Nanobody variants against trehalose 6-phosphate phosphatase

Target, trehalose 6-phosphate phosphatase from Chloroflexota: MPYAFDRLALVREVLGRSPLGLITDVDGTISEIAPTPREARVSPLCRRYLTFLCRHLALVAVVSGRSAAEVRDMLGVGGVVYIGNHGLERWIKNQAELSNNAPDYSGMIKSALEELSSRLSAEGVTIENKGLSLTIHYRLSPEPEMAEREILSAVAASDRAKDLRVVRGRLALNLLPPVEVNKGTAVLDLIRDYGLQGGLYLGDDLTDIDAFRAVRSTSRSSKFRGFAIGVTSAEMPEGLVREADLTLNGVSDVERFLRWLSQNVPRLD

Starting nanobody, numbered sequentially along the chain: QLQLVESGGGLVQAGGSMRLSCAASRNVKYYELGWHRQAPGKQRELVAKIFGTVTDYADSVKGRFTISRDNTKNTVYLQMNSLKVEDTAVYYCAAEFGYDANVYWGQGTQVTVSS

Structure prediction before any mutation:
């Protein structure tokens, strides 16, 4: 897949379309991967560029595995549409709202957490409660491949967790409610809801591939024109580049690209 | 809970054509749908897959097989042309919600290509 800075003429063609949207993941895309989620940070320059883009684009959105409240607090940019918990919720009008009238699965998640917390105590394995999903992190495990197998076994054996969908992340397993929502369906909803005719999606992980497919399929089947941009790294999943239209080299390259966008988008005064 | 039911298999002479169908028990609009096959003594292999309008094919079937879908009928098809004896296999329908997620499988339908 081509490097995005080698294909800026193609990107400019998308920037000429209106309404125009920018949709991005946070962790590993505009924020470096940290040993824990609490340590992850978005640079002041990235926040500045996103603030500027919110004034001039029809949509600036983030789509994250973090809760909507957490990703909004982490980024702190007004005008951004925040979609959290892998598409299950949005931050709208100062509160989190469930997407697509999905049932409230928080009780199922809480029940699964209680059982899994008593069974998963290995070194370097932690469970993050995100309200509408769980994430089991094992990056800090001395034996991550064994940890993954043990976590999968525990989930399969649990009456409270076995009906949850298991979605792989970066040295993490996401446990999601049994509803057909992911980052891809969230992107489709944004394109529809904002009437987008142009769009860019930035992402770095397996869950972003669903969003890549949404952008690319919509570009091929409608008047919408967009690009899926894969943010590469040493830890990137095998399919990321194959499923992207363009690539960027890490979080620092994303910051450079956001600067370029700020300089090149049509101005709305 | 998603169920997939294949139909259309059977016996066909080499050089002939056959169309497989797979009906899903509910809406699969946002699923990746596909066909896999397993010949005797061999591992199951991907034949074709489709997400939205984006298709991908195994090299051994490119130009001969066409995958398509009809979302109003929750059905995926495999049109197989210029069939060869080596296409003989059990063909399985597959559906996947999300990349690299758990796959739902049909029961399989036998395709036998005679010389």
């Amino acid at each position: 897949m081509p490097y995005a800075f080698d294909r800026l003429a193609l990107v400019r063609e998308v920037l000429g379309r209106s309404p125009l949207g920018l949709i991005t993941d946070v962790d590993g895309t505009i924020s470096e991967i940290a040993p824990t989620p609490r340590e992850a940070r978005v640079s002041p320059l990235c926040r500045r560029y996103l603030t500027f883009l919110c004034r001039h684009l029809a949509l600036v959105a983030v789509v994250s595995g973090r809760s909507a409240a957490e990703v909004r607090d982490m980024l702190g940019v007004g005008g951004v549409v925040y979609i959290g918990n892998h598409g299950l919720e949005r931050w709208i009008k100062n509160q989190a709202e469930l997407s697509n009238n999905a049932p409230d699965y928080s009780g199922m998640i809480k029940s699964a957490l209680e059982e899994l917390s008593s069974r998963l105590s290995a070194e370097g394995v932690t469970i993050e409660n995100k309200g509408l999903s769980l994430t089991i992190h094992y990056r800090l495990s001395p034996e991550p491949e064994m940890a993954e197998r043990e976590i999968l076994s525990a989930v399969a054996a649990s009456d409270r967790a076995k009906d949850l969908r298991v979605v792989r992340g970066r040295l993490a397993l996401n446990l999601l409610p049994p509803v057909e929502v992911n980052k891809g369906t969230a992107v489709l909803d944004l394109i529809r809801d904002y009437g987008l005719q142009g769009g860019l999606y930035l992402g770095d992980d397996l869950t972003d591939i669903d969003a890549f497919r949404a952008v690319r399929s919509t570009s091929r089947s409608s008047k919408f024109r967009g690009f899926a941009i894969g943010v590469t790294s040493a830890e990137m999943p095998e399919g990321l580049v194959r499923e992207a239209d363009l690539t960027l080299n890490g979080v620092s390259d994303v910051e450079r690209f956001l600067r370029w966008l700020s300089q090149n988008v049509p101005r709305l005064d | 809970q998603l169920q997939l039911v294949e139909s259309g298999g059977g016996l066909v002479q080499a050089g002939g054509s056959m169309r497989l169908s797979c009906a899903a028990s509910r809406n699969v609009k946002y699923y990746e749908l596909g066909w896999h096959r397993q010949a005797p003594g061999k591992q199951r292999e991907l034949v074709a897959k489709i997400f939205g309008t984006v298709t991908d094919y195994a090299d051994s079937v490119k130009g001969r097989f066409t995958i398509s879908r009809d979302n109003t009928k929750n059905t995926v098809y495999l049109q197989m042309n210029s069939l060869k004896v080596e296409d003989t296999a059990v063909y399985y329908c597959a559906a996947e919600f999300g990349y690299d997620a758990n796959v739902y499988w049909g029961q399989g339908t036998q395709v036998t290509v005679s010389s």

All structures and binding effects described here were predicted by computation, and none was measured in an experiment.

1. Val54 to Leu, in the binder's CDR2, gave a large predicted gain in complex formation with the target. Valine had touched only the target's Arg220, whereas leucine lay against Arg213, Arg216, Ser217 and Arg220 along a helix. The backbone of the binder's Thr53 also gained a hydrogen bond to Ser217. The longer side chain probably fitted among the nonpolar stems of the arginines and helped seat the loop. This variant became the best design so far.

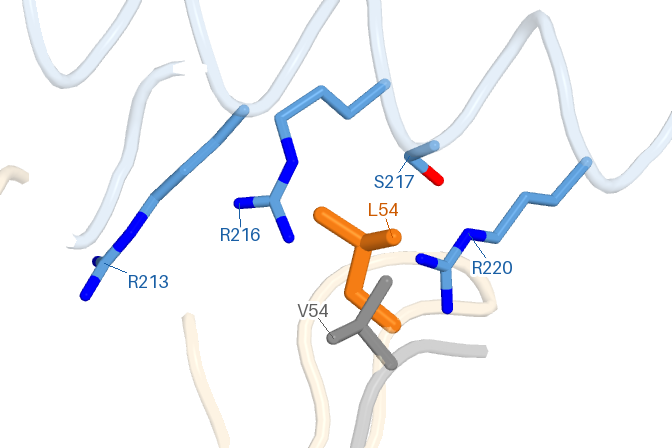
Val54 to Leu, with the old side chain in gray, the new one in orange, and target residues Arg213, Arg216, Ser217 and Arg220 in blue. Dashes in these pictures mark polar contacts in a single prediction; the discussion ignores those that don't recur across predictions.

2. Tyr30 to Phe, in CDR1, left predicted affinity about level with the best design so far. Both rings rested on the target's helical residues Thr185 and Leu188. The edit removed only the tyrosine hydroxyl, which therefore seemed to contribute little. Tyr30 was kept.

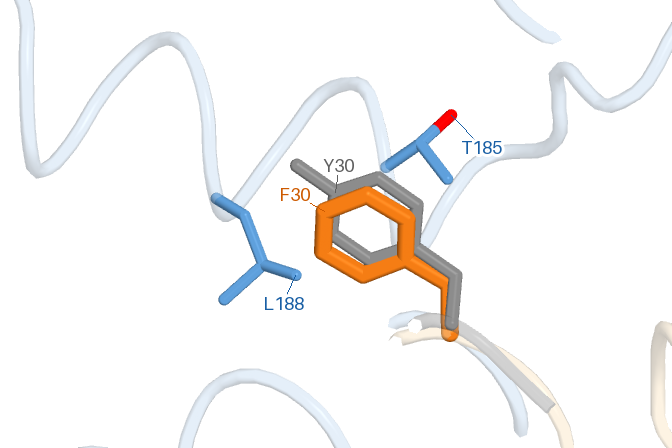
Tyr30 to Phe beside target residues Thr185 and Leu188.

3. With Gly98 to Arg, in CDR3, the binder ranked far below the best design so far in predicted binding. Glycine had only grazed the target's Asn182 and Asp210. The arginine variant could not be placed reliably on the target, so it offered no contacts to interpret. There may have been no room for a long side chain, or the loop may have needed glycine's backbone freedom. Gly98 stayed.

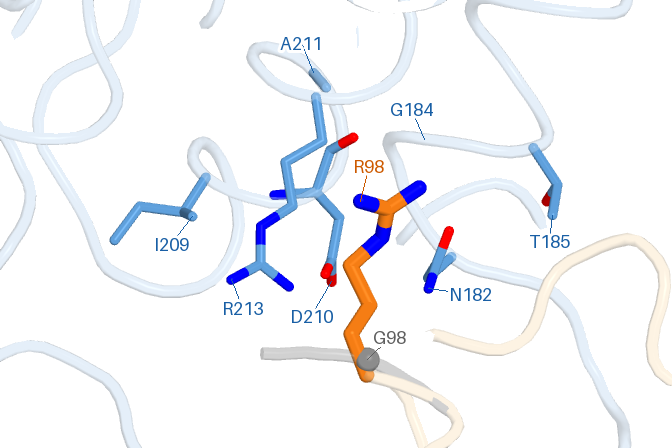
Gly98 to Arg, laid onto the earlier design's pose, with target residues including Asn182, Thr185, Asp210 and Arg213.

4. Thr53 to Trp, in CDR2, had an unfavorable effect on modelled binding. Tryptophan kept the hydrogen bond from the binder's backbone to the target's Ser217, as well as the contact with Ser221. It lost the separate bond that the threonine side chain had made to the backbone of Ser217. The bulky ring found no new partner and apparently offered nothing in exchange. The edit was dropped.

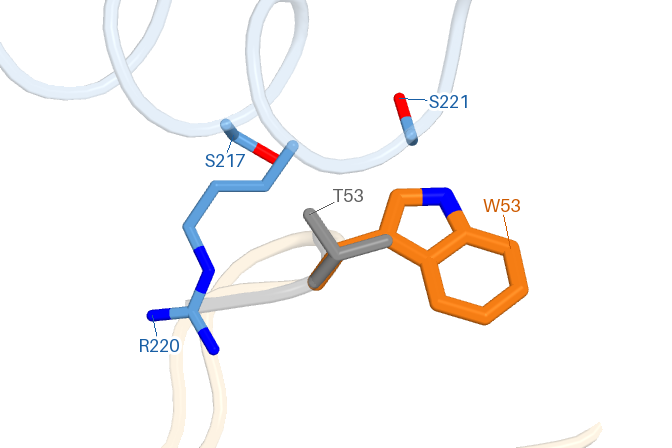
Thr53 to Trp near target residues Ser217, Arg220 and Ser221.

5. Phe51 to Asn, also in CDR2, brought a predicted loss in complex formation. Phenylalanine had covered the target's Arg213 and Ser217, but asparagine reached only Arg213. A small polar amide was probably a poor substitute for a broad nonpolar ring against this helix. Phe51 was retained.

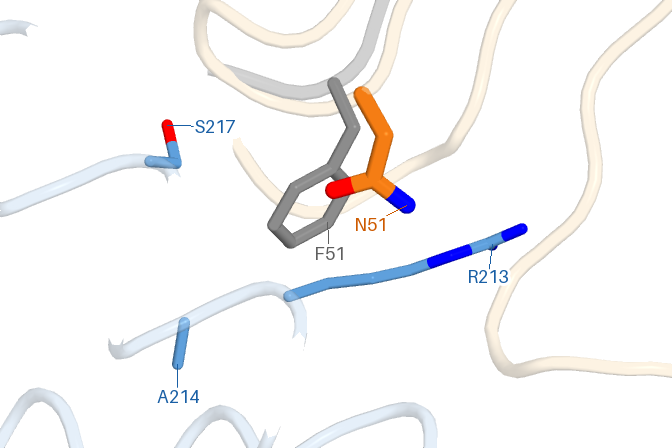
Phe51 to Asn with target residues Arg213, Ala214 and Ser217.

6. Tyr99 to Val, in CDR3, produced no real departure from the best design so far in computed affinity. Valine gave up tyrosine's contact with the target's Arg213 and its hydrogen bond to Arg242. It kept the packing against Leu206 and Ile209 and the backbone hydrogen bond to Asp210, while the binder's Asp100 came to rest on Leu206. Either the lost contacts mattered little or the new one offset them. The edit was not carried forward.

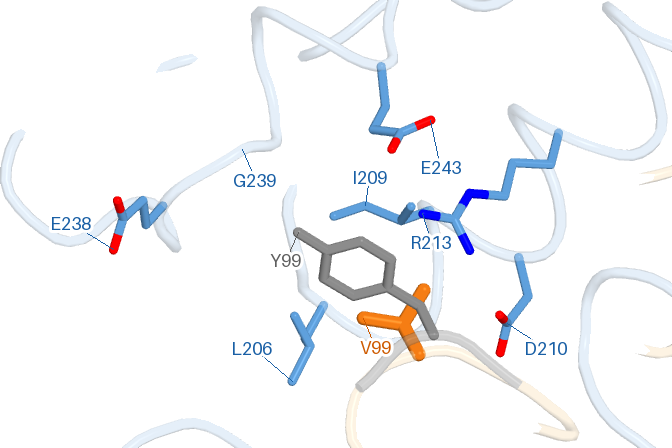
Tyr99 to Val among target residues including Leu206, Ile209, Asp210 and Arg213.

7. With Leu54 to Tyr, the binder was predicted to rank far below the best design so far. Tyrosine touched only the target's Arg220, losing leucine's contacts with Arg213, Arg216 and Ser217. The backbone hydrogen bond from the binder's Thr53 to Ser217 also disappeared. The rigid ring probably could not settle where leucine had, which suggested that shape mattered more here than added size. Leu54 stayed.

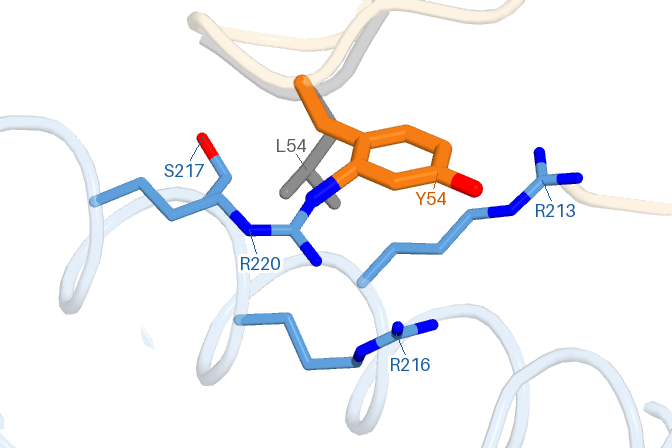
Leu54 to Tyr with target residues Arg213, Arg216, Ser217 and Arg220.

8. Thr53 to Val had a favorable effect on predicted binding. Replacing the hydroxyl with a methyl group removed the side-chain hydrogen bond to the backbone of the target's Ser217, although the binder's backbone remained bonded to that residue. Packing spread from Ser221 to include Ser217 and Arg220. Tryptophan had lost the same bond without widening its contacts, so valine's compact nonpolar fit was the likely advantage. This variant, carrying Val53 and Leu54, became the best design so far.

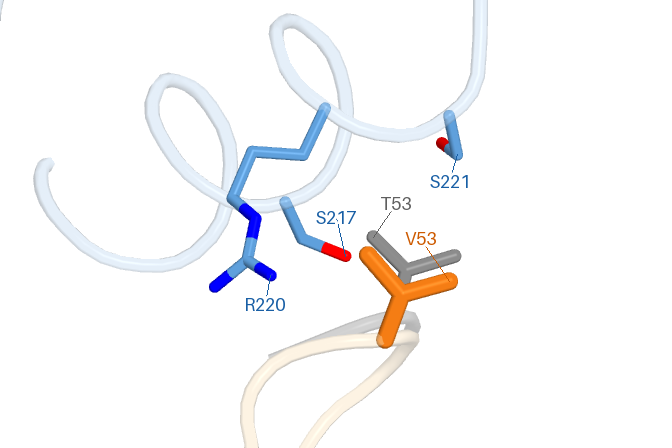
Thr53 to Val beside target residues Ser217, Arg220 and Ser221.

9. Arg26 to Phe, in CDR1, led to a large loss in predicted complex formation. Arginine had formed a salt bridge with Glu180 in a target loop, a pairing that an uncharged ring cannot make. No dependable bound arrangement emerged for the variant, so the missing salt bridge was a plausible cause that could not be checked against new contacts. Arg26 was kept.

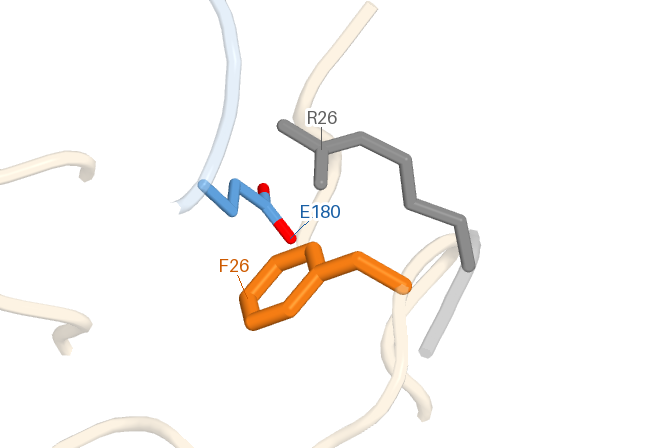
Arg26 to Phe, laid onto the earlier design's pose, with target residue Glu180.

10. Tyr30 to Arg showed a decline in computed affinity from the best design so far. Arginine stayed against the target's Thr185 and hydrogen-bonded to the backbone of Glu180, but it left Leu188. Contacts in CDR3 changed too. The binder's Asp100 gained packing and a salt bridge with the target's Arg165, and the binder's Ala101 gained a backbone-to-backbone hydrogen bond with the target's Val166. Meanwhile, the binder's Tyr99 lost its backbone bond to the target's Asp210. That loss, or the cost of a charge at a partly nonpolar patch, may have outweighed the gains. The edit was dropped.

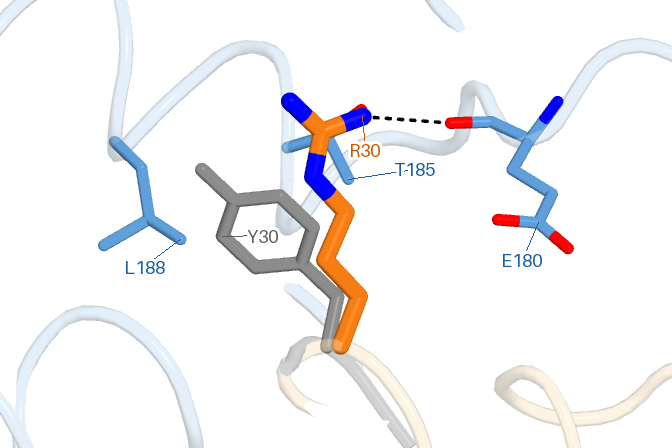
Tyr30 to Arg near target residues Glu180, Thr185 and Leu188.

11. With Arg26 to Tyr, the binder ranked below the best design so far in modelled binding. The salt bridge with the target's Glu180 gave way to a glancing contact. Both aromatic replacements had now fared worse than arginine, consistent with a preference for positive charge opposite this glutamate. The contacts did not explain why tyrosine cost less than phenylalanine. Arg26 stayed.

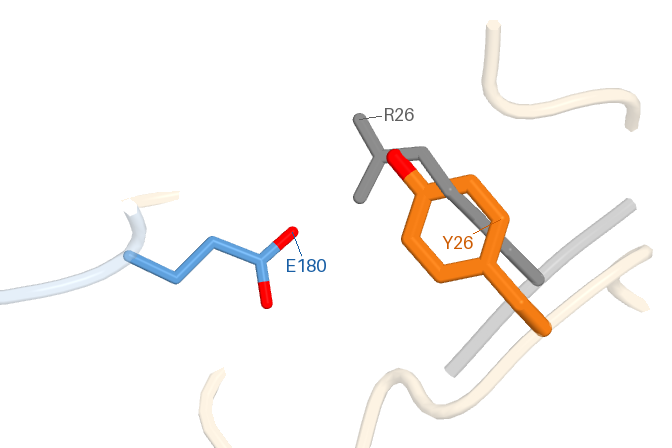
Arg26 to Tyr beside target residue Glu180.

12. Tyr30 to Phe, this time in the design carrying Val53, had essentially no effect on predicted binding. Either ring again lay against the target's Thr185 and Leu188, so the hydroxyl appeared as dispensable as it had before the change in CDR2. Tyr30 remained in place.

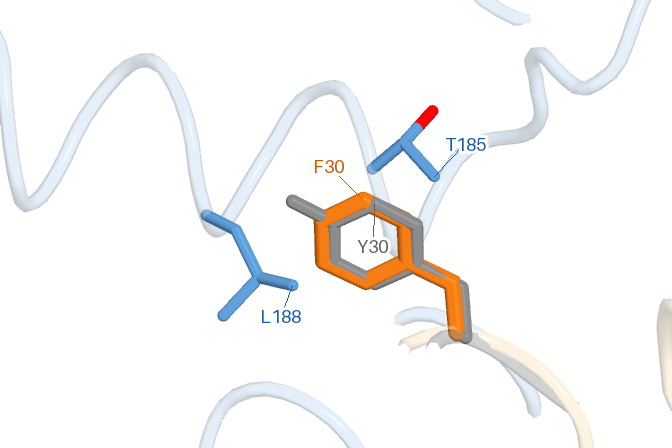
Tyr30 to Phe with target residues Thr185 and Leu188.

13. Leu54 to Glu caused a large predicted loss in complex formation. Glutamate touched the target's Arg220 and formed a salt bridge with it, but leucine's contacts with Arg213, Arg216 and Ser217 were gone. The binder's Val53 also lost both its backbone hydrogen bond to Ser217 and its packing there. Although this helix is rich in arginine, a complementary charge apparently could not replace the nonpolar fit that held the loop close. Leu54 was retained.

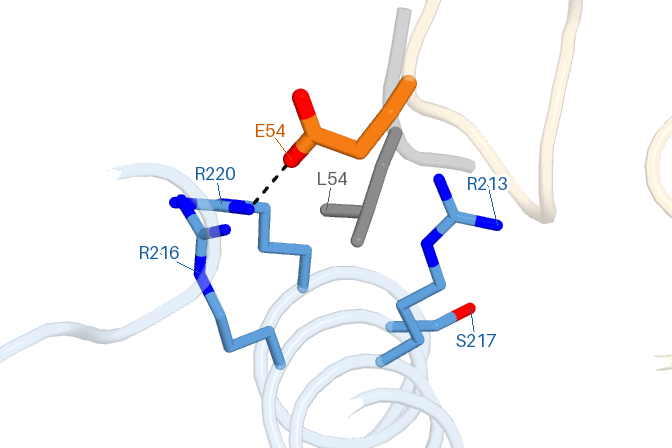
Leu54 to Glu among target residues Arg213, Arg216, Ser217 and Arg220.

14. Tyr99 to Met had a favorable effect on computed binding. Methionine kept the contacts with the target's Leu206 and Ile209 and the backbone hydrogen bond to Asp210, and it added packing against Asp210. It gave up tyrosine's contact with Arg213 and the hydrogen bond that, in this design, tyrosine had made to the backbone of the target's Glu238. Nearby, the binder's Asp100 gained packing and a salt bridge with Arg165 on a target strand, and the binder's Ala101 paired backbones with Val166 on that strand. These strand contacts had also appeared with Tyr30 to Arg, but there the Asp210 bond was lost. Flexible methionine may have let CDR3 hold both sites at once. This variant became the best design so far.

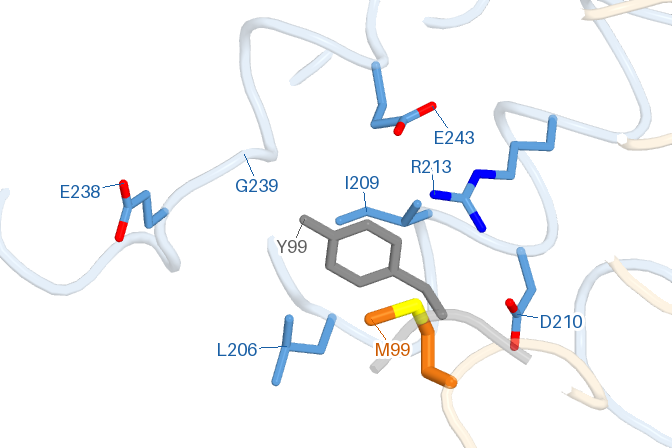
Tyr99 to Met with target residues including Leu206, Ile209, Asp210, Arg213 and Glu238.

15. With Tyr30 to Leu, the binder ranked alongside the best design so far in predicted binding. Leucine only brushed the target's Thr185 and Leu188, where tyrosine had made fuller contact. Close aromatic packing therefore seemed unnecessary at this position, which had tolerated the uncharged replacements but not arginine. The edit was not carried forward.

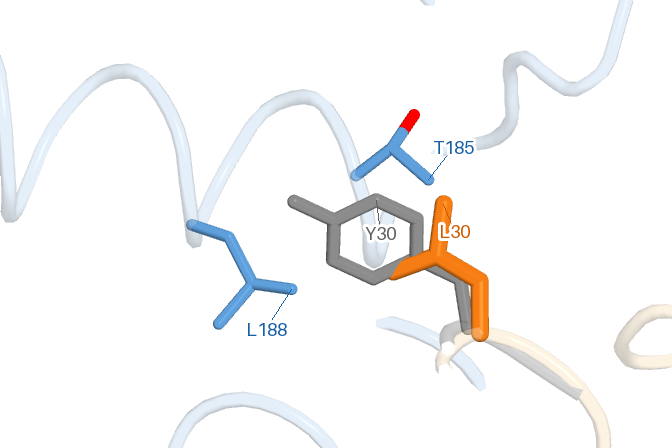
Tyr30 to Leu near target residues Thr185 and Leu188.

The best design overall was variant 14, which combined Thr53 to Val, Val54 to Leu and Tyr99 to Met. It was predicted to bind far better than the starting nanobody, and its interface was modelled with confidence.

Final sequence: QLQLVESGGGLVQAGGSMRLSCAASRNVKYYELGWHRQAPGKQRELVAKIFGVLTDYADSVKGRFTISRDNTKNTVYLQMNSLKVEDTAVYYCAAEFGMDANVYWGQGTQVTVSS

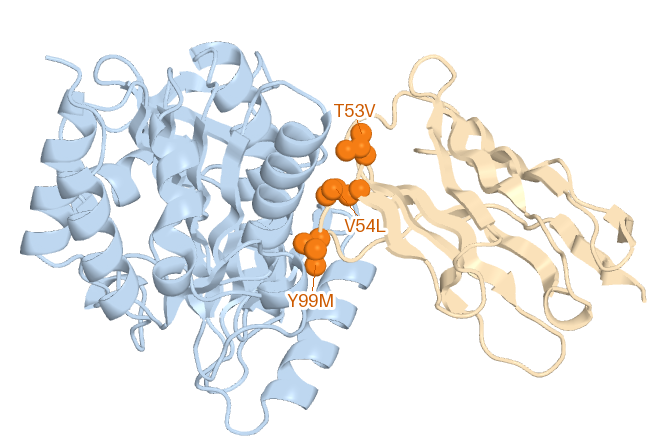
The whole final complex, with the target in pale blue, the binder in pale orange and the side chains that differ from the start as orange spheres.

Against the target helix running through Arg213 to Ser221, the predictions favored well-fitted nonpolar side chains in CDR2: phenylalanine at 51, compact valine at 53 and leucine at 54, with the backbone of residue 53 hydrogen-bonded to the target's Ser217. In CDR3 they favored glycine at 98 and flexible, nonpolar methionine at 99, lying against the target's Leu206 and Ile209 with its backbone bonded to Asp210. In CDR1 they favored positively charged arginine at 26, opposite the target's Glu180, while position 30 accepted tyrosine, phenylalanine or leucine.

The final model also paired the binder's Tyr31 with the target's Glu180, Glu32 with Arg213, Phe97 with the surface around Val181, Asp100 with Arg165, and Ala101 with Val166, although no edit tested these binder positions directly. The predictions argued against aromatic rings at binder position 26, arginine at 30 or 98, asparagine at 51, bulky rings at 53 or 54, and glutamate at 54. On the whole, they did not favor a new salt bridge when it came at the expense of existing packing and a backbone hydrogen bond.